# Substitutions in a minibinder against a GIY-YIG nuclease family protein

The target is a GIY-YIG nuclease family protein from Candidatus Bathyarchaeota archaeon.

Target sequence: MMSKGVYTVILELSSGKSIRVGRLGILAFDKGFYGYTGSAMGRGGFSLEGRISRYLRRNIQKPFWHIDYLLLESRLEAVVYAESDRSFEHTVACMLSRDAKPIIGFGSSDCRYGCRSHLHYLGLDPSLAVDAVVSIYRGLNLEPRVICEERFLNRRGLR

Starting binder sequence: MLEKLERILYKYENGPPDDPESRKEALRVTRKIVDENIPEKYVLPVLMLADESGDEKLAKKARKRYKELMKKYGLKIDEEEFELYAGLR

In silico complex, binder last:
């Protein structure tokens, strides 16, 4: 059985760059850390295991979703995730927008909840980036876990 | 038809949509395009969408089409990824 929940992938851009992000066009990104928040409330590829495995494997041969384009240009720093039988991704994204710059329109096409973005700039310090996300999860009474890509795969039997 | 597919797939980027109408449209669009030679970038998303739909006949067809199209485009098939994305794990 695949787990349900919410996750935030923390990605590093080691320099400023312009990236074509699907239909959003070319976006300019500053150097630093970015958090992409998504839902894993489906099955298979849309489960927590499926979503996280896709990002950890980074075996994206042809990008389609907004996050795919960013993954190809960045380094994975961490994945923060929590199991939940309820959806939290919009709440996390909204809370992040209070203190972190949203990348407008990223991951939020046709969003009914009024979310401006699911991608946020988290600054230049990786520890502060992770801590900011974890703090939000804890404030929502979630049990966040933080993984490096290899350790999550081993613990969940994704190998 | 591809524009409808893209719009639906973007709704799935952050999880299956909550509303039944979007899920019904996803099923309808997927049924229409599963037999077509769709562009390479949609091949994996369509497999995932078909599995999420709950229509087992569509999911089986999408698994077959995935392998056919991946071979056609010269893309590598990782069996563990296929099983995960096809909902077989």
């Amino acid at each position: 059985m695949m787990s349900k929940g919410v996750y935030t992938v923390i990605l590093e851009l080691s320099s400023g760059k312009s990236i074509r992000v699907g239909r959003l066009g070319i976006l300019a990104f500053d150097k630093g850390f970015y958090g992409y928040t998504g839902s894993a409330m489906g099955r298979g590829g849309f489960s927590l295991e499926g979503r996280i495995s896709r990002y950890l494997r980074r075996n994206i041969q042809k990008p389609f979703w907004h996050i795919d384009y960013l993954l190809l240009e960045s380094r994975l720093e961490a994945v923060v995730y929590a199991e939940s039988d309820r959806s939290f991704e919009h709440t996390v994204a909204c809370m992040l927008s209070r203190d972190a710059k949203p990348i407008i329109g990223f991951g939020s096409s046709d969003c009914r909840y009024g979310c401006r973005s699911h991608l946020h700039y988290l600054g230049l310090d990786p520890s502060l980036a992770v801590d900011a996300v974890v703090s939000i999860y804890r404030g929502l009474n979630l049990e966040p876990r933080v993984i490096c890509e290899e350790r999550f795969l081993n613990r969940r039997g994704l190998r | 038809m591809l524009e409808k597919l893209e719009r639906i797939l973007y709704k799935y980027e952050n999880g299956p949509p909550d509303d039944p109408e979007s899920r019904k449209e996803a099923l309808r669009v997927t049924r229409k395009i599963v037999d077509e030679n769709i562009p390479e970038k949609y091949v994996l998303p369509v497999l995932m969408l078909a599995d999420e739909s709950g229509d087992e006949k569509l999911a089986k067809k999408a698994r077959k089409r995935y392998k056919e199209l991946m071979k056609k485009y010269g893309l590598k098939i990782d069996e563990e990824e296929f099983e995960l994305y096809a909902g077989l794990r």

All structures and outcomes here are computed predictions about the binding interface, not measurements.

## Contacts from binder helices 1, 3 and 5

Round 1 pairs Glu52Val in helix 3 with Leu84Phe in helix 5, and is expected to reduce affinity. Val52 still rests against target Phe46 but cannot make glutamate's hydrogen bond to the backbone of target Arg43. Phe84 meets target Glu49, where leucine lies against Met2 and Gly50. The missing hydrogen bond may matter, though either substitution could be responsible.

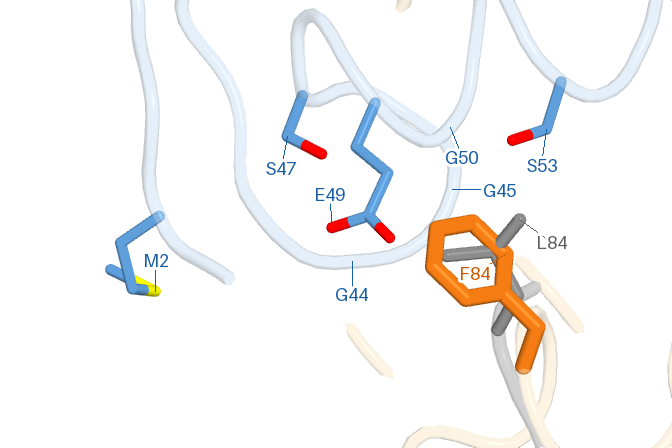
Leu84Phe, with the old side chain gray, the new one orange and target residues, including Met2, Glu49 and Gly50, blue. Here and below, any dashes link polar atoms that lie close in one sampled model; the text goes by what most predictions agree on, which may be fewer bonds.

In round 2, Tyr12Glu in helix 1 and Asn14Tyr in the following loop are predicted to be very damaging. Glu12 loses tyrosine's packing against target Phe46 and the backbone hydrogen bond to target Arg51. Tyr14 bonds to Arg51 through its own backbone and keeps a bond to target Gly107, but gives up target Tyr36 and His118. A carboxylate is probably a poor replacement for a ring beside Phe46.

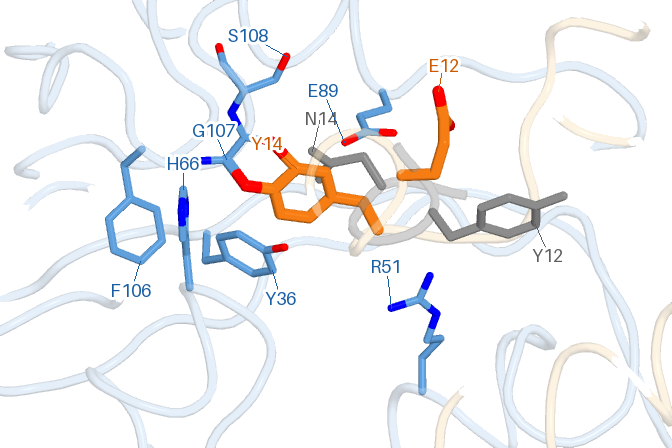
Tyr12Glu and Asn14Tyr with target Tyr36, Arg51 and Gly107.

With Lys41Arg and Leu49Pro, both in helix 3, the round 3 variant is predicted to bind far worse. The original residues only graze the target, Lys41 near Lys62 to Phe64 and Leu49 near Phe46, yet the variant cannot be placed reliably. Proline lacks the amide hydrogen that a helix needs, so distortion of helix 3 is a plausible cause.

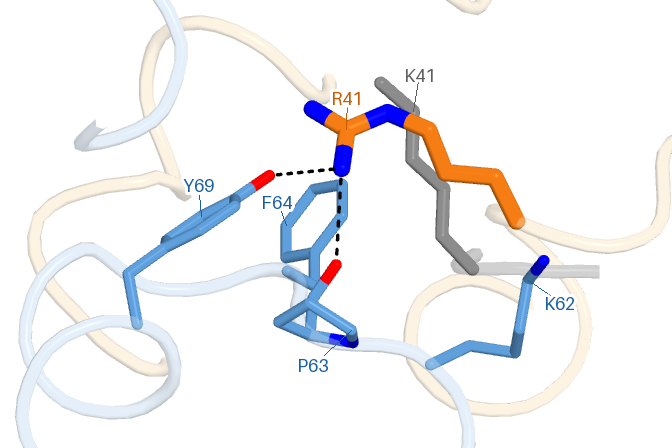
Lys41Arg with target Lys62, Pro63 and Phe64.

Round 4 brings Glu81Asp and Leu84Asn to helix 5, and is expected to hurt. Glu81 lies against target Arg57 and hydrogen bonds to target Asn59, whereas the shorter aspartate scarcely reaches Asn59. Asn84 loses leucine's packing, and binder Asp51 loses its salt bridge to target Arg43. Reach and nonpolar surface may both count on this helix.

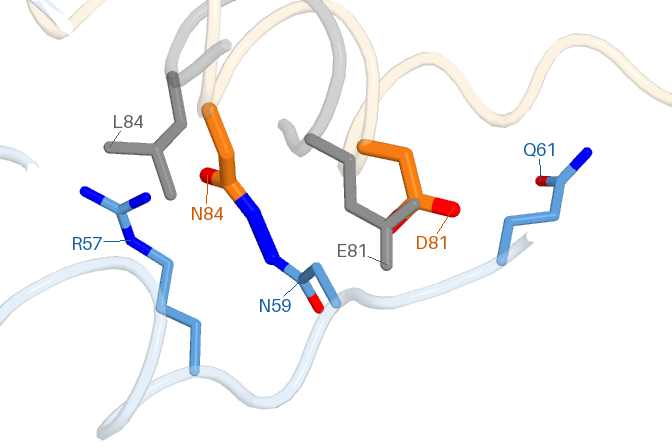
Glu81Asp and Leu84Asn near target Arg57, Asn59 and Gln61, with the old binder overlaid on the new pose.

## Helix 1, its adjoining loop and helix 3

Round 5 combines Glu6Arg in helix 1 with Asn14Glu, and is expected to enhance affinity. Arg6 packs against target Arg23 despite their like charges, while binder Glu3 takes over the salt bridge from Glu6. Glu14 leaves target Tyr36 and His118 to lie along target Gly107 and Ser108 and bond to the Ser109 backbone. Binder Leu9 gains packing against target Trp65, and binder Tyr10 a bond to the target Phe64 backbone. The benefit may come from this broader adjustment of helix 1. Both substitutions enter the parent sequence.

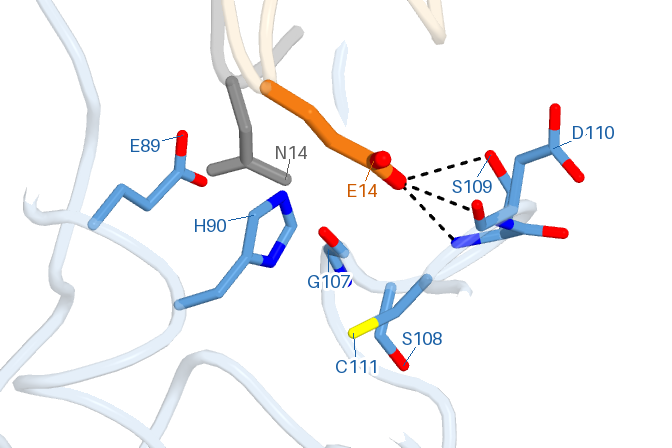
Asn14Glu with target Gly107, Ser108 and Ser109.

Pro45Glu and Met48Arg, in round 6, are predicted to be severely damaging. In the parent sequence these helix 3 residues cover an aromatic patch: Pro45 meets target Phe64 and Trp65, and Met48 meets target Gly45, Phe46 and Trp65. No dependable binding arrangement emerges for the variant, probably because burying charges against this surface is costly.

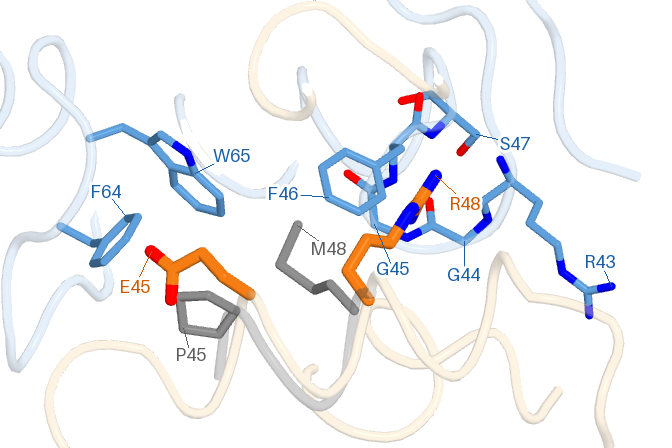
Pro45Glu and Met48Arg overlaid on the earlier design's pose, near target Phe46, Phe64 and Trp65.

Round 7 makes the reversion Glu14Asn together with Lys41Phe, and the result is predicted to bind worse. Asn14 recovers target Tyr36 and His118 and adds bonds to target Ser39, while Phe41 touches target Phe64 just as lysine does. However, the contacts that binder Leu9 and Tyr10 gain in round 5 disappear, which may outweigh the extra bonding in the loop.

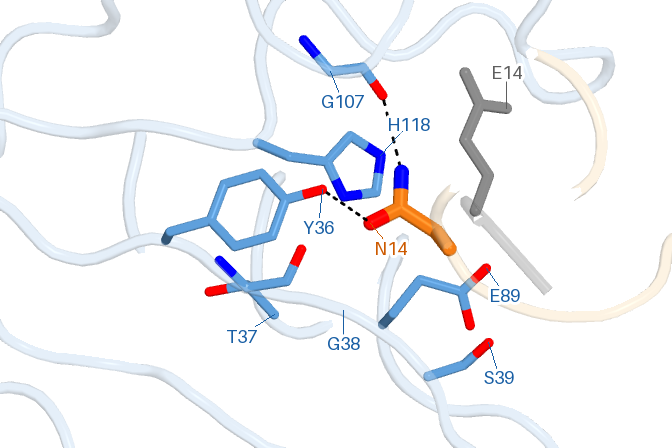
Glu14Asn with target Tyr36, Ser39, Gly107 and His118.

Arg6Val and Tyr12Phe follow in round 8, and are expected to reduce affinity sharply. Position 6 shifts from target Arg23 to Phe64. Phe12 preserves tyrosine's contacts with target Phe46 and Arg51, so its local interactions do not explain the drop. Indirect losses might: binder Tyr10 no longer bonds to target Phe64, and binder Glu13 loses a salt bridge to target Arg51 and a hydrogen bond to target Tyr55.

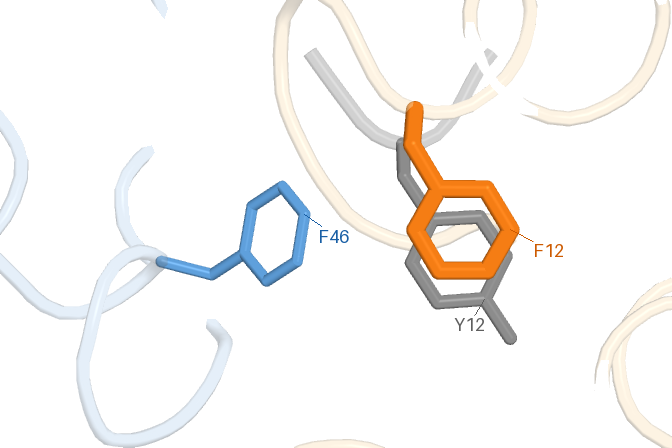
Tyr12Phe with target Phe46.

In round 9, Glu13Gly at the end of helix 1 and Lys41Asn are predicted to be advantageous. Glycine gives up glutamate's side-chain contacts, including those with target Arg51, Tyr55 and Trp65, but its backbone bonds to target Tyr36 and Arg51. Binder Glu14 now engages target Tyr36, Ser39 and His118, and Asn41 touches target Lys62 as well as Phe64. Glycine may let the loop settle closer, although its effect cannot be separated from that of Asn41. This variant becomes the parent sequence.

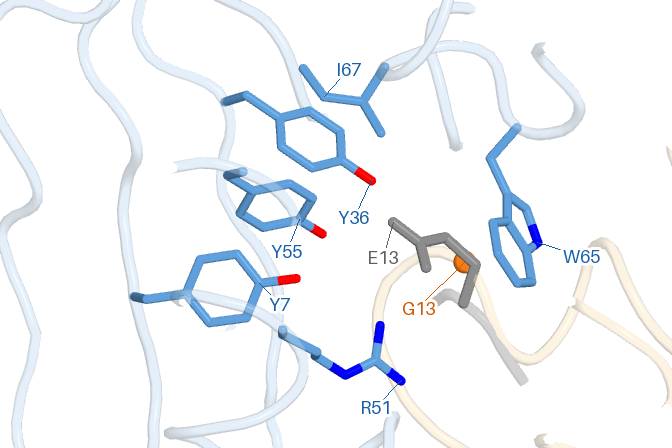
Glu13Gly with target Tyr36, Arg51, Tyr55 and Trp65.

## Around the target's aromatic residues

Round 10 alters helix 1 with Leu9Val and Lys11Tyr, which are expected to hurt considerably. Val9 packs against target Phe64 and Trp65 but lacks leucine's backbone hydrogen bond to Trp65. Position 11 stays at the margin, near target Asp110. Valine is less suited to helices than leucine and may shift the backbone out of bonding position.

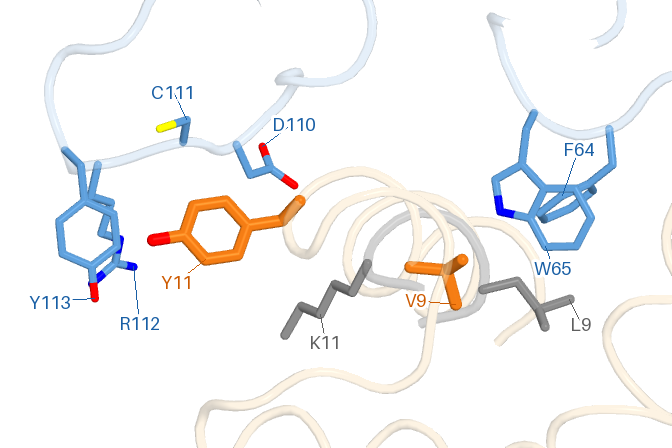
Leu9Val and Lys11Tyr with target Phe64, Trp65, Asp110 and Arg112.

The round 11 variant, with Leu9Arg and the helix 5 substitution Glu80Arg, is predicted to bind much worse. Its position on the target is uncertain, so only the parent's contacts offer clues. Arg9 would put a charge where leucine covers target Phe64, and Arg80 would turn a salt bridge with target Arg57 into likely repulsion.

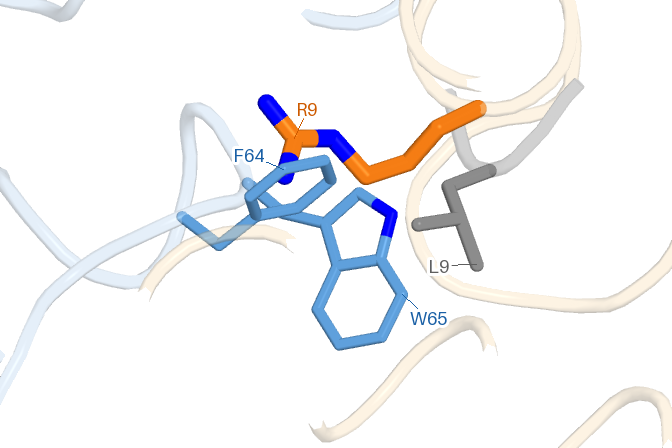
Leu9Arg overlaid on the earlier design's pose, near target Phe64 and Trp65.

For Met48Val and the loop substitution Gly87Ser, in round 12, a large reduction in affinity is expected. Val48 retains target Phe46 and Trp65 but no longer reaches Gly45, and binder Asp51 and Glu52 lose their bonds to target Arg43. Position 87 has little target contact in either form. Methionine's length may help seat this stretch of helix 3.

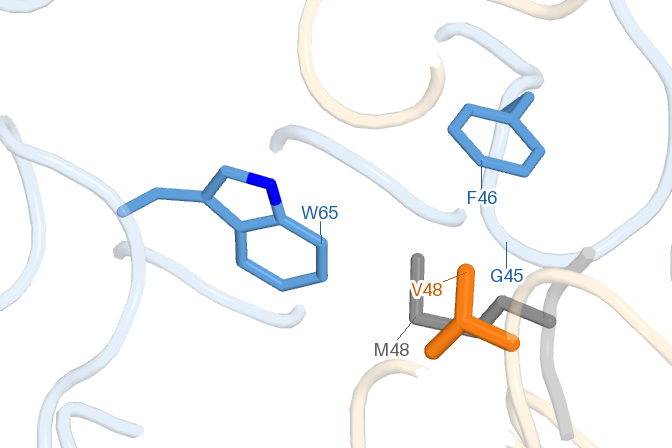
Met48Val with target Gly45, Phe46 and Trp65.

Round 13 introduces Gly13Leu and Asn41Tyr, a pair predicted to be strongly damaging. Leu13 only brushes target Tyr36 and Arg51, without glycine's backbone bonds to them. Tyr41 keeps target Phe64 but loses Lys62. Since glutamate at position 13 also bonds to Tyr36 and Arg51, the trouble may be nonpolar bulk in a polar site rather than size alone.

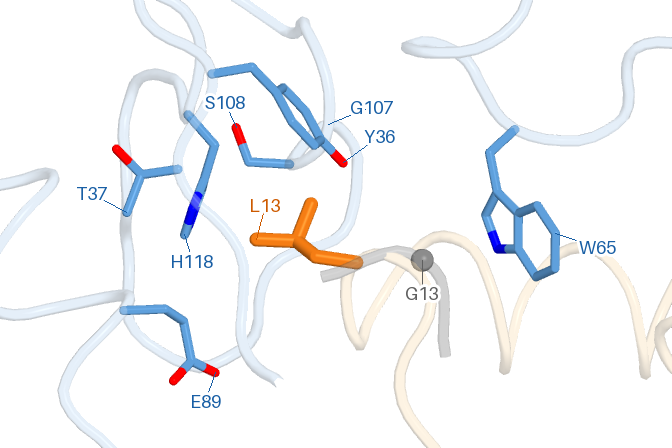
Gly13Leu with target Tyr36, Trp65 and Glu89.

## The binder's acidic side chains

Glu40Asp in helix 3 and Glu80Gly make up round 14, and are expected to hurt badly. The salt bridges from Glu40 to target Lys62 and from Glu80 to target Arg57 both vanish, as does that from binder Asp51 to target Arg43. Aspartate keeps the charge but appears too short, while glycine has no side chain to offer.

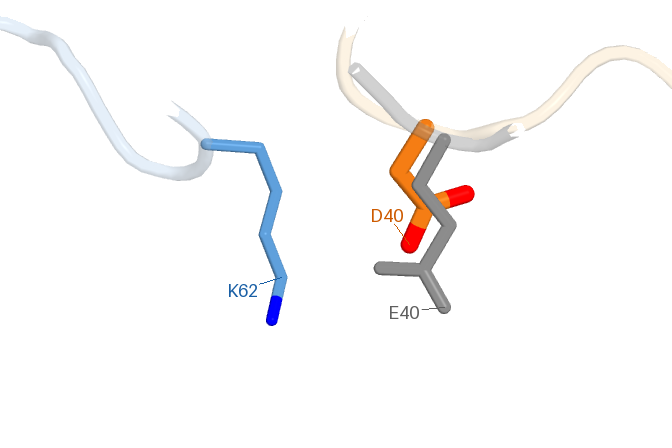
Glu40Asp with target Lys62.

In round 15, Tyr42Phe and Glu52Tyr in helix 3 give a design predicted to bind far worse. Phe42 keeps the contact with target Phe64, and Tyr52 that with target Phe46, but glutamate's bond to the target Arg43 backbone is gone. Although binder Glu14 gains contacts, binder Leu9 and Tyr12 lose their backbone bonds to the target, suggesting a disturbance that spreads to helix 1.

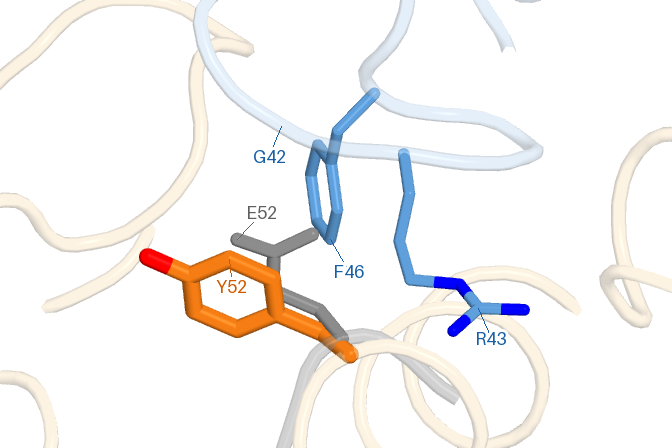
Glu52Tyr with target Gly42, Arg43 and Phe46.

Round 16 joins Glu52Trp to Met70Gln in helix 4, and is expected to reduce affinity greatly. Position 70 remains only just within reach of target Gln61. Like valine and tyrosine, Trp52 lies against target Phe46 without bonding to the Arg43 backbone. This recurring loss suggests that the bond matters, though each variant carries a second substitution.

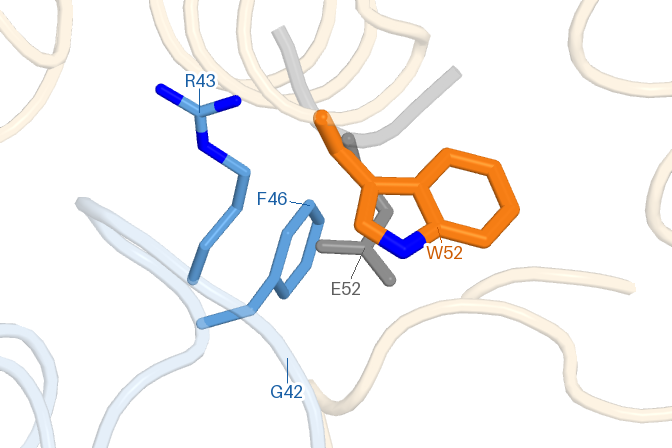
Glu52Trp with target Gly42, Arg43 and Phe46.

## The interface as a whole

The best design comes from round 9 and carries Glu6Arg, Glu13Gly, Asn14Glu and Lys41Asn. It is predicted to bind far better than the starting binder, with a confidently modelled interface.

Final binder sequence: MLEKLRRILYKYGEGPPDDPESRKEALRVTRKIVDENIPENYVLPVLMLADESGDEKLAKKARKRYKELMKKYGLKIDEEEFELYAGLR

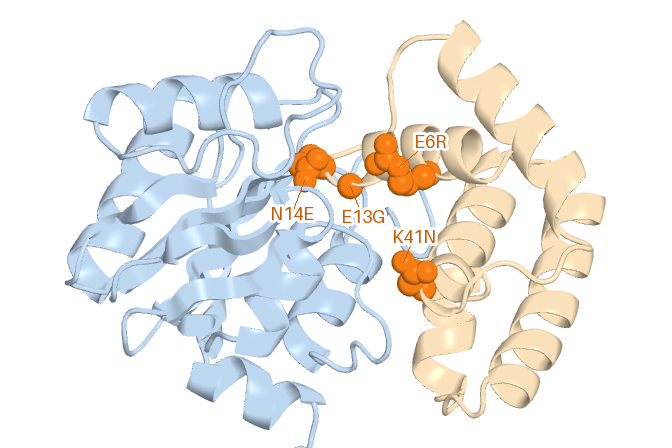
The final complex, with the target pale blue, the binder pale orange and the side chains that differ from the start as orange spheres.

The predictions favor nonpolar and aromatic cover for target Phe46, Phe64 and Trp65, supplied by binder Leu9, Tyr10, Tyr12, Tyr42, Pro45 and Met48. Around that patch they favor acidic binder residues with enough reach: Glu3 for target Arg23, Glu40 for Lys62, Asp51 and Glu52 for the side chain and backbone of Arg43, and Asp78, Glu80 and Glu81 for Arg57. Near target Tyr36 and Arg51, they favor the backbone bonding of binder Gly13, with Glu14 alongside. The evidence for the gains comes in pairs, Arg6 with Glu14 and Gly13 with Asn41.

Within that same limit of paired substitutions, the predictions argue against charges at binder positions 9, 12, 45 and 48, valine at 9 or 48, leucine at 13 and proline at 49. They also disfavor shortening the glutamates at 40, 80 and 81, or exchanging Glu52 for a nonpolar or aromatic side chain.